Designing a nanobody against a small EF-hand protein, one change at a time

The target is an EF hand domain-containing protein from Thermomonosporaceae, and the sequence used here may be only one domain of it. EF hands are helix-loop-helix motifs best known for binding calcium. This one is small and rich in aspartate and glutamate, with greasy residues such as Ile13 and Leu28 on its helices.

Target sequence: MTVESLLTAFRTIDVQDNGRLDLVGFTLVLDELGLTWSKAETQERFERADINHDGYITLDELQAMLDAL

The binder is a nanobody, a single antibody domain that usually makes contact through three loops, CDR1, CDR2 and CDR3, sometimes helped by its framework. Residues are numbered straight along each chain, not by an antibody scheme.

Starting nanobody: QVQLVESGGGSVQAGGSLRLSCAASGSTQSINSNGWFRQAPGKEREGVAALELDNDQAYYADSVKGRFTVSLDNAKNTVYLQMNSLKPEDTALYYCAAFEPGRNGGSGAKSTVYWGQGTQVTVSA

Folding the sequences together gives this model.
Amino acid sequence: MTVESLLTAFRTIDVQDNGRLDLVGFTLVLDELGLTWSKAETQERFERADINHDGYITLDELQAMLDAL
Amino acid sequence: QVQLVESGGGSVQAGGSLRLSCAASGSTQSINSNGWFRQAPGKEREGVAALELDNDQAYYADSVKGRFTVSLDNAKNTVYLQMNSLKPEDTALYYCAAFEPGRNGGSGAKSTVYWGQGTQVTVSA
């Protein structure tokens, strides 16, 4: 996937333009990017990326997670 | 083009149940997922549930897990949100959304989101 595809999906889902996604938004972005993870893996990766444990991940956190794949 | 119409909102006392409906019309074949969002006064809009249409996987916000269930009736092109054990903090304007992946036969695809008008849910203590 490309950086442009990630930005496009993120902006589409981040409708409030807050620069962050909750778990629901995260799963929708993954779906738009064509990533097919199990429910358990999706939730675990979200929790790992949520560094401050506030229930949200930023675009930077999402990009860092996807770059590590 | 896709149009979404929510219905089923209303007022209920705590502990009650409501079922929201999101009827889709138009060119719905390219929709790959649906979502329910809500926004309470003075708060950001938050995701409540997501449903991936090709594998029926559902995801929920922690605040609603075990109480809310999202489902699809393909024959009616309608997504439902069953809300049980409602709490005053569930009071919000609820929106459904449909997501169309951008496919132009290559990279650089644009995603499209379609929104309903919102339906109010009010839960009294």

Every structure and every verdict on binding below is a computed prediction drawn from a modelled interface, not a laboratory measurement. The model could not place the starting design on the target with any confidence, so its contacts cannot be described reliably. Each trial changed one or more residues in the parent, meaning the best design so far, and was compared with that parent.

The first trial put arginine in place of Glu52, in CDR2. Predicted affinity: a gain, so the change was kept. The parent offered no reliable contacts here for comparison. In the new model, Arg52 lies against the target's Asp31, forms a salt bridge with it, and hydrogen-bonds through its side chain to the backbone of Leu35. A positive side chain probably suits this acidic spot better than a negative one.

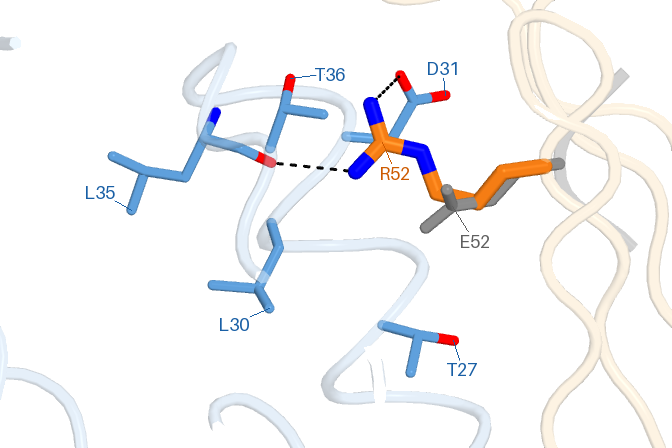
Arginine in place of the binder's Glu52, with the old side chain in gray, the new one in orange and target residues in blue, including Asp31 and Leu35. The close-ups each come from a single predicted structure, whose polar contacts are dashed; the discussion ignores those that don't recur across predictions.

The second trial put glycine in place of Ser111, in CDR3. This variant will presumably bind more weakly than the parent, so serine stayed. In the parent, Ser111 only grazed the target's Thr8, Ala9, Thr12 and Glu32, and with glycine the model no longer gave a trustworthy placement. Glycine removes a small polar side chain, which may have mattered, but such light contacts do not fully explain the result.

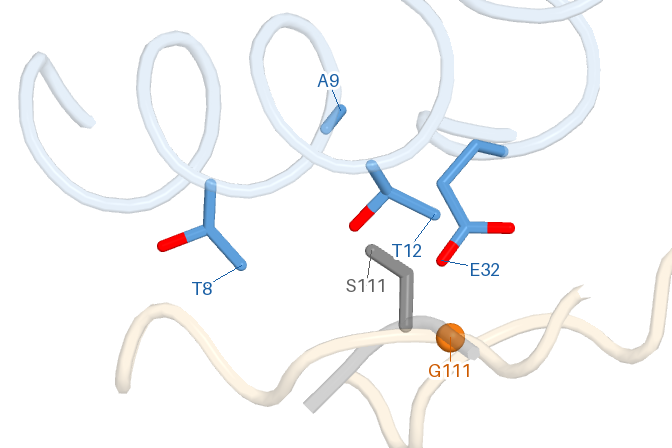
Glycine in place of the binder's Ser111, shown with the target's Thr8, Ala9, Thr12 and Glu32.

The third trial put aspartate in place of Gln57, in CDR2. With this change, binding to the target is likely to be better, and Asp57 joined the parent. Gln57 had only skimmed the target's Lys39, whereas Asp57 settles firmly against it. Elsewhere, the binder's Arg103 lost a hydrogen bond to the backbone of Glu32. The closer contact with Lys39 probably outweighed that loss.

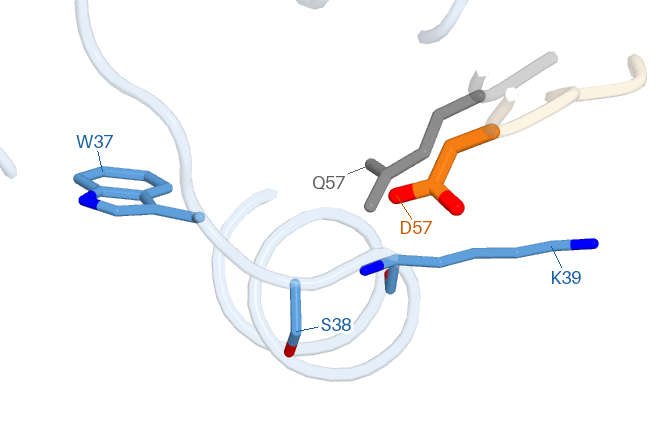
Aspartate in place of the binder's Gln57, shown near the target's Trp37, Ser38 and Lys39.

The fourth trial put leucine in place of Phe99, in CDR3. In this binder, the change is predicted to boost binding, and it was carried forward. Phe99 had touched the target's Ile13, Leu28, Asp31 and Glu32, while Leu99 keeps only the two acidic residues. Framework residues gained instead: Phe37 now rests on Ile13, Arg45 on Val15, and Gln39 hydrogen-bonds to Gln16. In exchange, Asn32 lost its contacts with Asp31, and the backbone of Gly102 lost a hydrogen bond to Glu32. The smaller side chain may have let the framework sit closer.

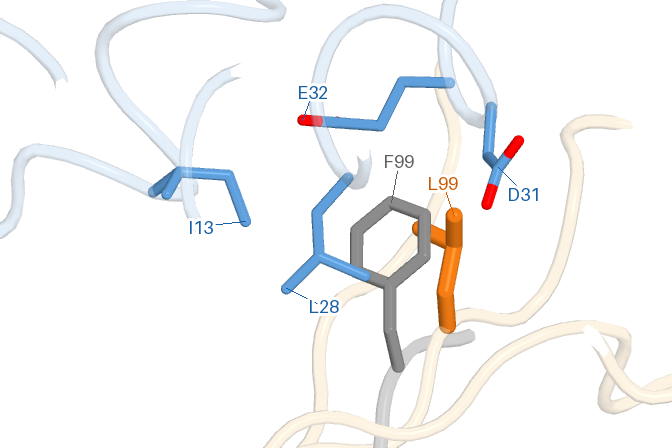
Leucine in place of the binder's Phe99, shown with the target's Ile13, Leu28, Asp31 and Glu32.

The fifth trial made three changes: asparagine in place of Arg52, glutamine in place of Ala58, and lysine in place of Leu99. Scored against the parent, the variant's predicted binding was judged worse, and none of the three was kept. Asn52 lost the salt bridge to the target's Asp31 and made no lasting contact of its own. Residue 58, in CDR2, kept its backbone hydrogen bond to Lys39. Lys99 gave up Asp31 but gained a salt bridge with Glu32 and a side-chain hydrogen bond to the backbone of Leu28. The lost charge pair at 52 is a plausible cause, though the trial cannot separate the three changes.

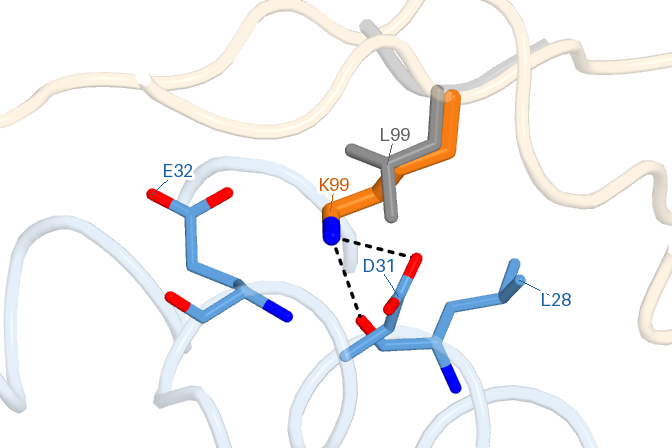
Lysine in place of the binder's Leu99, shown with the target's Leu28, Asp31 and Glu32.

The sixth trial also made three changes: serine in place of Asn55 and threonine in place of Ala58, both in CDR2, and arginine in place of Pro101, in CDR3. Predicted affinity: a gain, and all three entered the parent. Residue 55 makes no steady contact with the target before or after, and residue 58 keeps its backbone hydrogen bond to Lys39. Pro101 had touched nothing steadily, whereas Arg101 forms a salt bridge with Asp31. Tyr59 also gained contact with Leu23. The new charge pair is the most visible improvement, but the changes were not tested separately.

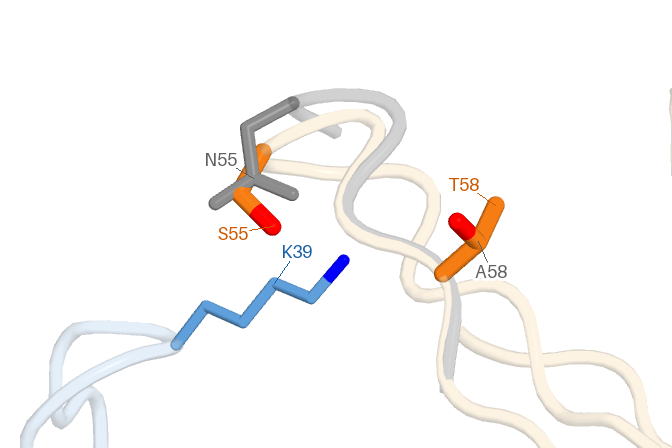
Threonine in place of the binder's Ala58 and serine in place of Asn55, shown near the target's Lys39.

The seventh trial put isoleucine in place of Asp57. The variant will presumably bind on par with the parent, which was left unchanged. Ile57 still rests against the target's Lys39, although Tyr59 lost its contact with Leu23. Since a greasy side chain did about as well as a charged one, contact with Lys39 may count for more here than opposite charge.

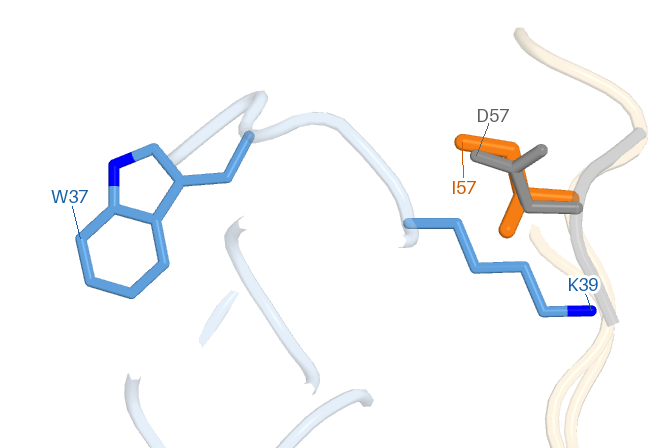
Isoleucine in place of the binder's Asp57, shown with the target's Trp37 and Lys39.

The eighth trial combined glycine in place of Asp56, in CDR2, with lysine in place of Ser111 and leucine in place of Val113, both in CDR3. With these changes, binding is likely to be poorer, so the parent stood. Residue 56 has no steady contact either way. In the parent, Ser111 touched the target's Glu32 and hydrogen-bonded to its backbone. Lys111 still touches Glu32, but its hydrogen bond goes to the backbone of Asp31, with which it also forms a salt bridge. Leu113 kept Ile13 and lost Thr12. Arg45 gained Gln16, while Phe37 lost Ile13 and Gly25 and Arg101 lost its salt bridge with Asp31. One charge pair seems to have been traded for another, with little net benefit.

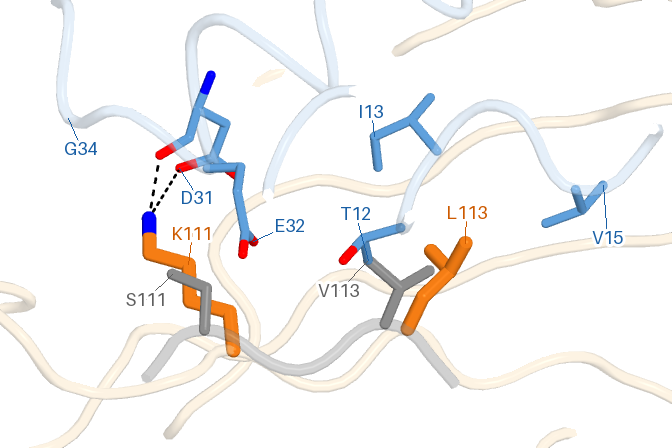
Leucine in place of the binder's Val113 and lysine in place of Ser111, shown near target residues including Thr12, Ile13, Asp31 and Glu32.

The ninth trial put phenylalanine in place of Val113. In this binder, the change is predicted to reduce binding, and valine was retained. Val113 touches the target's Thr12 and Ile13, and Phe113 reaches Val15 and Leu28 as well. Yet Phe37 lost Ile13 and Gly25, and Arg45 lost Val15. The larger ring probably crowded out useful framework contacts.

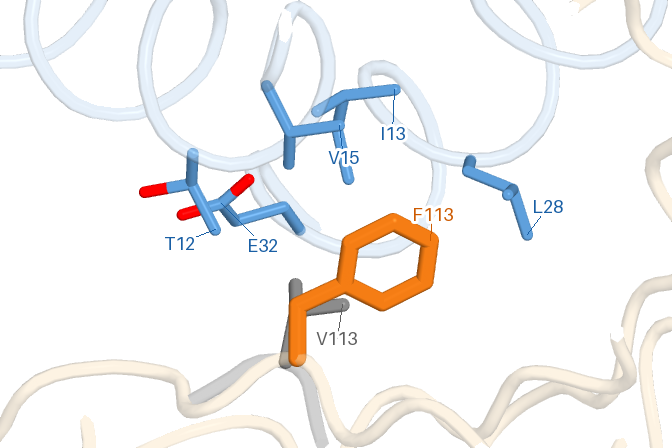
Phenylalanine in place of the binder's Val113, shown with target residues including Thr12, Ile13, Val15 and Leu28.

The tenth trial put alanine in place of Val113. Scored against the parent, its predicted binding was judged equivalent, and the parent was unchanged. Ala113 kept the target's Thr12 but lost Ile13, which Leu99 picked up. Ala50 gained Leu28, and the side chain of Arg52 gained a hydrogen bond to the backbone of Trp37. Against that, Phe37 lost Gly25, Tyr59 lost Leu23, and Arg52 rested less closely on Asp31. These gains and losses may roughly cancel.

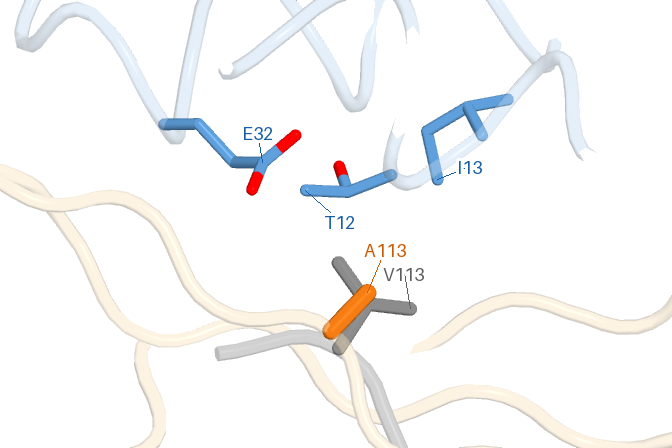
Alanine in place of the binder's Val113, shown with the target's Thr12, Ile13 and Glu32.

The eleventh trial combined alanine in place of Asp57, glutamine in place of Arg101, and leucine in place of Val113. Predicted affinity: a large loss, and all three were dropped. Ala57 merely brushes the target's Lys39. Gln101 replaces the salt bridge to Asp31 with hydrogen bonds to that residue, including its backbone. Leu113 keeps Ile13 but not Thr12. Phe37 lost Ile13 and Gly25, and Gln39 lost its hydrogen bond to Gln16. Weaker contacts in several places may have added up, but no single change can be blamed.

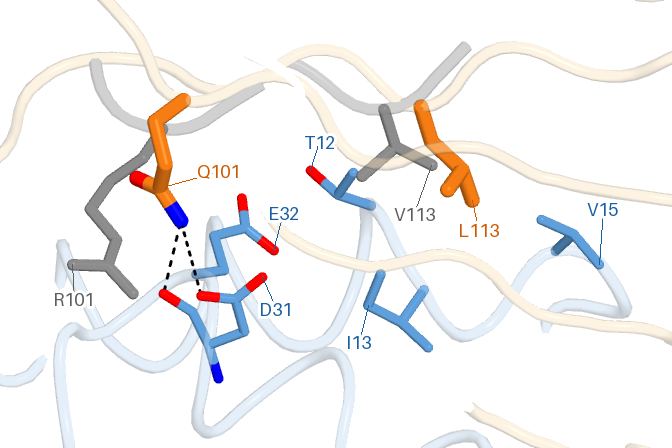
Leucine in place of the binder's Val113 and glutamine in place of Arg101, shown with target residues including Thr12, Ile13 and Asp31.

The twelfth trial put isoleucine in place of Gly35, in CDR1. The variant will presumably bind far more weakly than the parent, so glycine stayed. Gly35 just reaches the target's Leu28, while Ile35 presses squarely against it. However, Phe37 lost Ile13, Val24 and Gly25. The added bulk probably cost more greasy contact than it supplied.

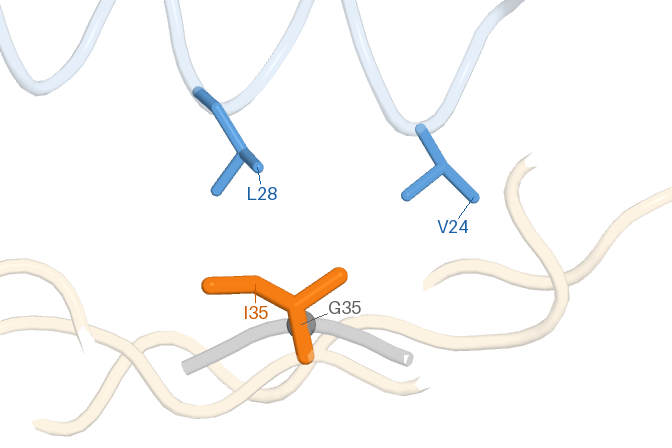
Isoleucine in place of the binder's Gly35, shown with the target's Val24 and Leu28.

The thirteenth trial combined methionine in place of Thr58, phenylalanine in place of Leu99, and alanine in place of Ser111. With these changes, binding is likely to be much poorer, and the parent was kept. Met58 preserves the backbone hydrogen bond to the target's Lys39. Phe99 moves from Asp31 and Glu32 to Ile13 and Leu28. Ala111 loses the hydrogen bond to the backbone of Glu32 and only skims Thr12 and Glu32. Ala50 gained Leu28, but Phe37 lost Val24 and Gly25, and Val113 lost Ile13. Lost polar contact around Glu32 may have contributed, though the changes came together.

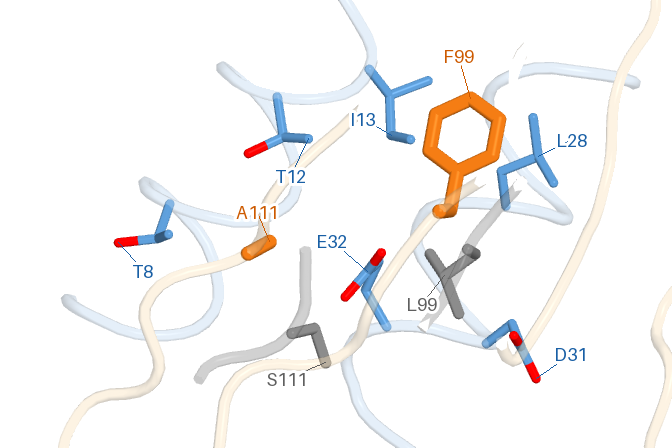
Phenylalanine in place of the binder's Leu99 and alanine in place of Ser111, shown with target residues including Ile13, Leu28, Asp31 and Glu32.

The fourteenth trial combined valine in place of Ala109, in CDR3, with lysine in place of Ser111 and leucine in place of Val113. In this binder, the set is predicted not to alter binding, and the parent remained. Residue 109 has no steady contact before or after. Lys111 again pairs with the target's Asp31 and touches Glu32, and Leu113 this time keeps both Thr12 and Ile13. Arg45 swapped Val15 for Gln16, Leu99 gained Leu28, and Phe37 lost Ile13 and Gly25. The new contacts may offset the lost ones.

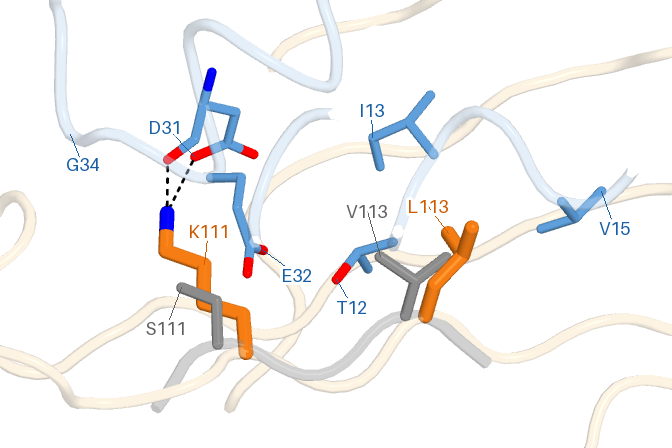
Leucine in place of the binder's Val113 and lysine in place of Ser111, shown near target residues including Thr12, Ile13, Asp31 and Glu32.

The fifteenth trial combined glycine in place of Ser33, in CDR1, phenylalanine in place of Tyr59, in CDR2, and isoleucine in place of Leu99. Scored against the parent, its predicted binding was judged equivalent, and nothing was carried forward. Ser33 had hydrogen-bonded to the target's Asp31, which Gly33 only grazes. Phe59 kept Thr27, Lys39 and Thr42, trading Leu23 for Gln43. Ile99 kept Asp31 and Glu32 and added Leu28. Arg101 lost its salt bridge with Asp31, and the side chain of Arg52 exchanged a hydrogen bond to the backbone of Leu35 for one to Trp37's, resting less closely on Asp31. The contacts do not clearly explain why so much polar loss cost so little.

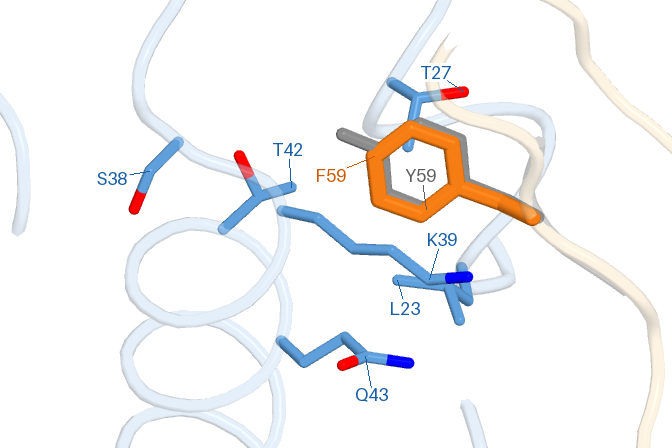
Phenylalanine in place of the binder's Tyr59, shown with target residues including Leu23, Thr27, Lys39, Thr42 and Gln43.

The sixteenth trial put serine in place of Gly105, in CDR3. Predicted affinity: parity, and the parent was unchanged. Neither residue makes steady contact with the target, which fits the lack of effect.

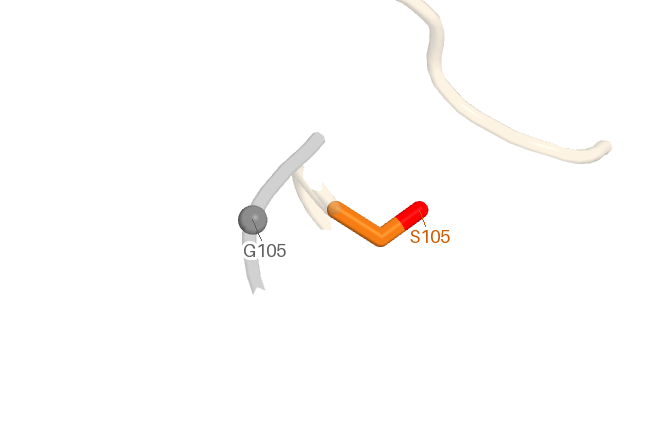
Serine in place of the binder's Gly105, with no target residue close enough to be drawn.

The seventeenth trial combined valine in place of Asn34, in CDR1, alanine in place of Asp57, and tyrosine in place of Ser111. The variant will presumably bind far more weakly than the parent, and it was set aside. Val34 skims the target's Leu28 just as Asn34 did. Tyr111 keeps both the contact with Glu32 and the hydrogen bond to its backbone. Ala57 loses Lys39 altogether, the one clear loss, though it hardly seems enough to explain so large a drop.

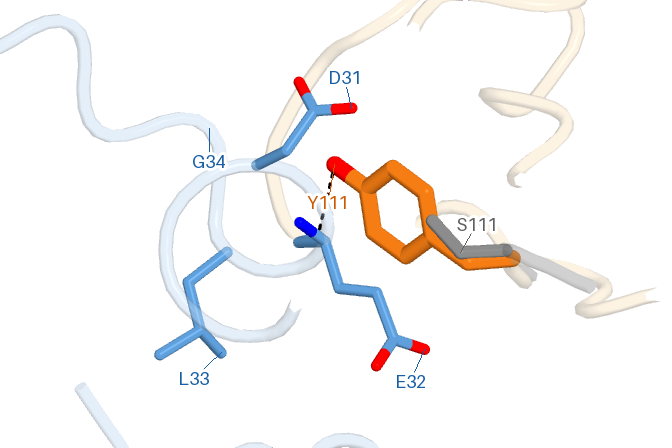
Tyrosine in place of the binder's Ser111, shown with the target's Asp31, Glu32, Leu33 and Gly34.

The best design overall was therefore the one from the sixth trial. It carries Arg52, Ser55, Asp57, Thr58, Leu99 and Arg101, is predicted to bind far better than the starting design, and has a confidently modelled interface.

Final nanobody: QVQLVESGGGSVQAGGSLRLSCAASGSTQSINSNGWFRQAPGKEREGVAALRLDSDDTYYADSVKGRFTVSLDNAKNTVYLQMNSLKPEDTALYYCAALERGRNGGSGAKSTVYWGQGTQVTVSA

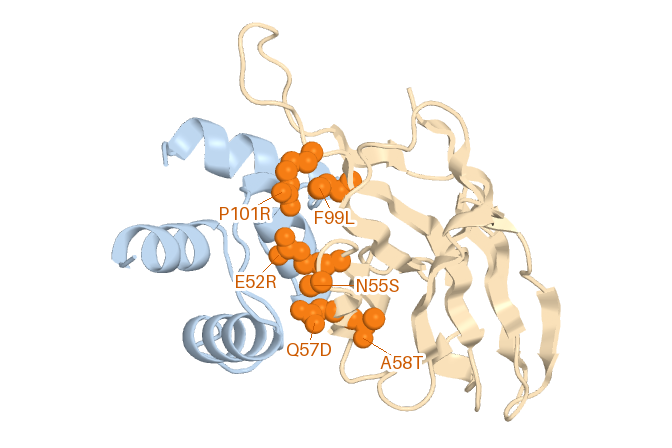
The whole final complex, with the target in pale blue, the binder in pale orange, and the side chains that differ from the start as orange spheres.

What does this target seem to want from a binder? First, positive charge facing Asp31. The predictions favor arginine at 52, where glutamate did worse and asparagine was part of a weaker set. Arginine at 101 also looks useful, but less certainly, since its salt bridge was lost once without a predicted cost. Asp54 sits close to Asp31 with the same charge, a possible weakness that was never tested.

Second, a side chain that rests firmly on Lys39. At 57, aspartate and isoleucine are predicted to serve about equally well, and both sets containing alanine fell far behind.

Third, a greasy patch around Ile13, Val24, Gly25 and Leu28, covered largely by the framework's Phe37. The predictions favor modest side chains around it: glycine at 35, leucine at 99, and valine or alanine at 113. Isoleucine at 35 and phenylalanine at 113 are best avoided, because each was predicted to hurt on its own. Phenylalanine at 99 was worse than leucine alone and also appeared in a much weaker set.

Fourth, a small polar residue at 111, beside Glu32. Serine is the safest choice, and glycine alone was predicted to weaken binding. Lysine gave mixed results in combination, while alanine and tyrosine appeared only in sets that did far worse, so their own effects remain unknown.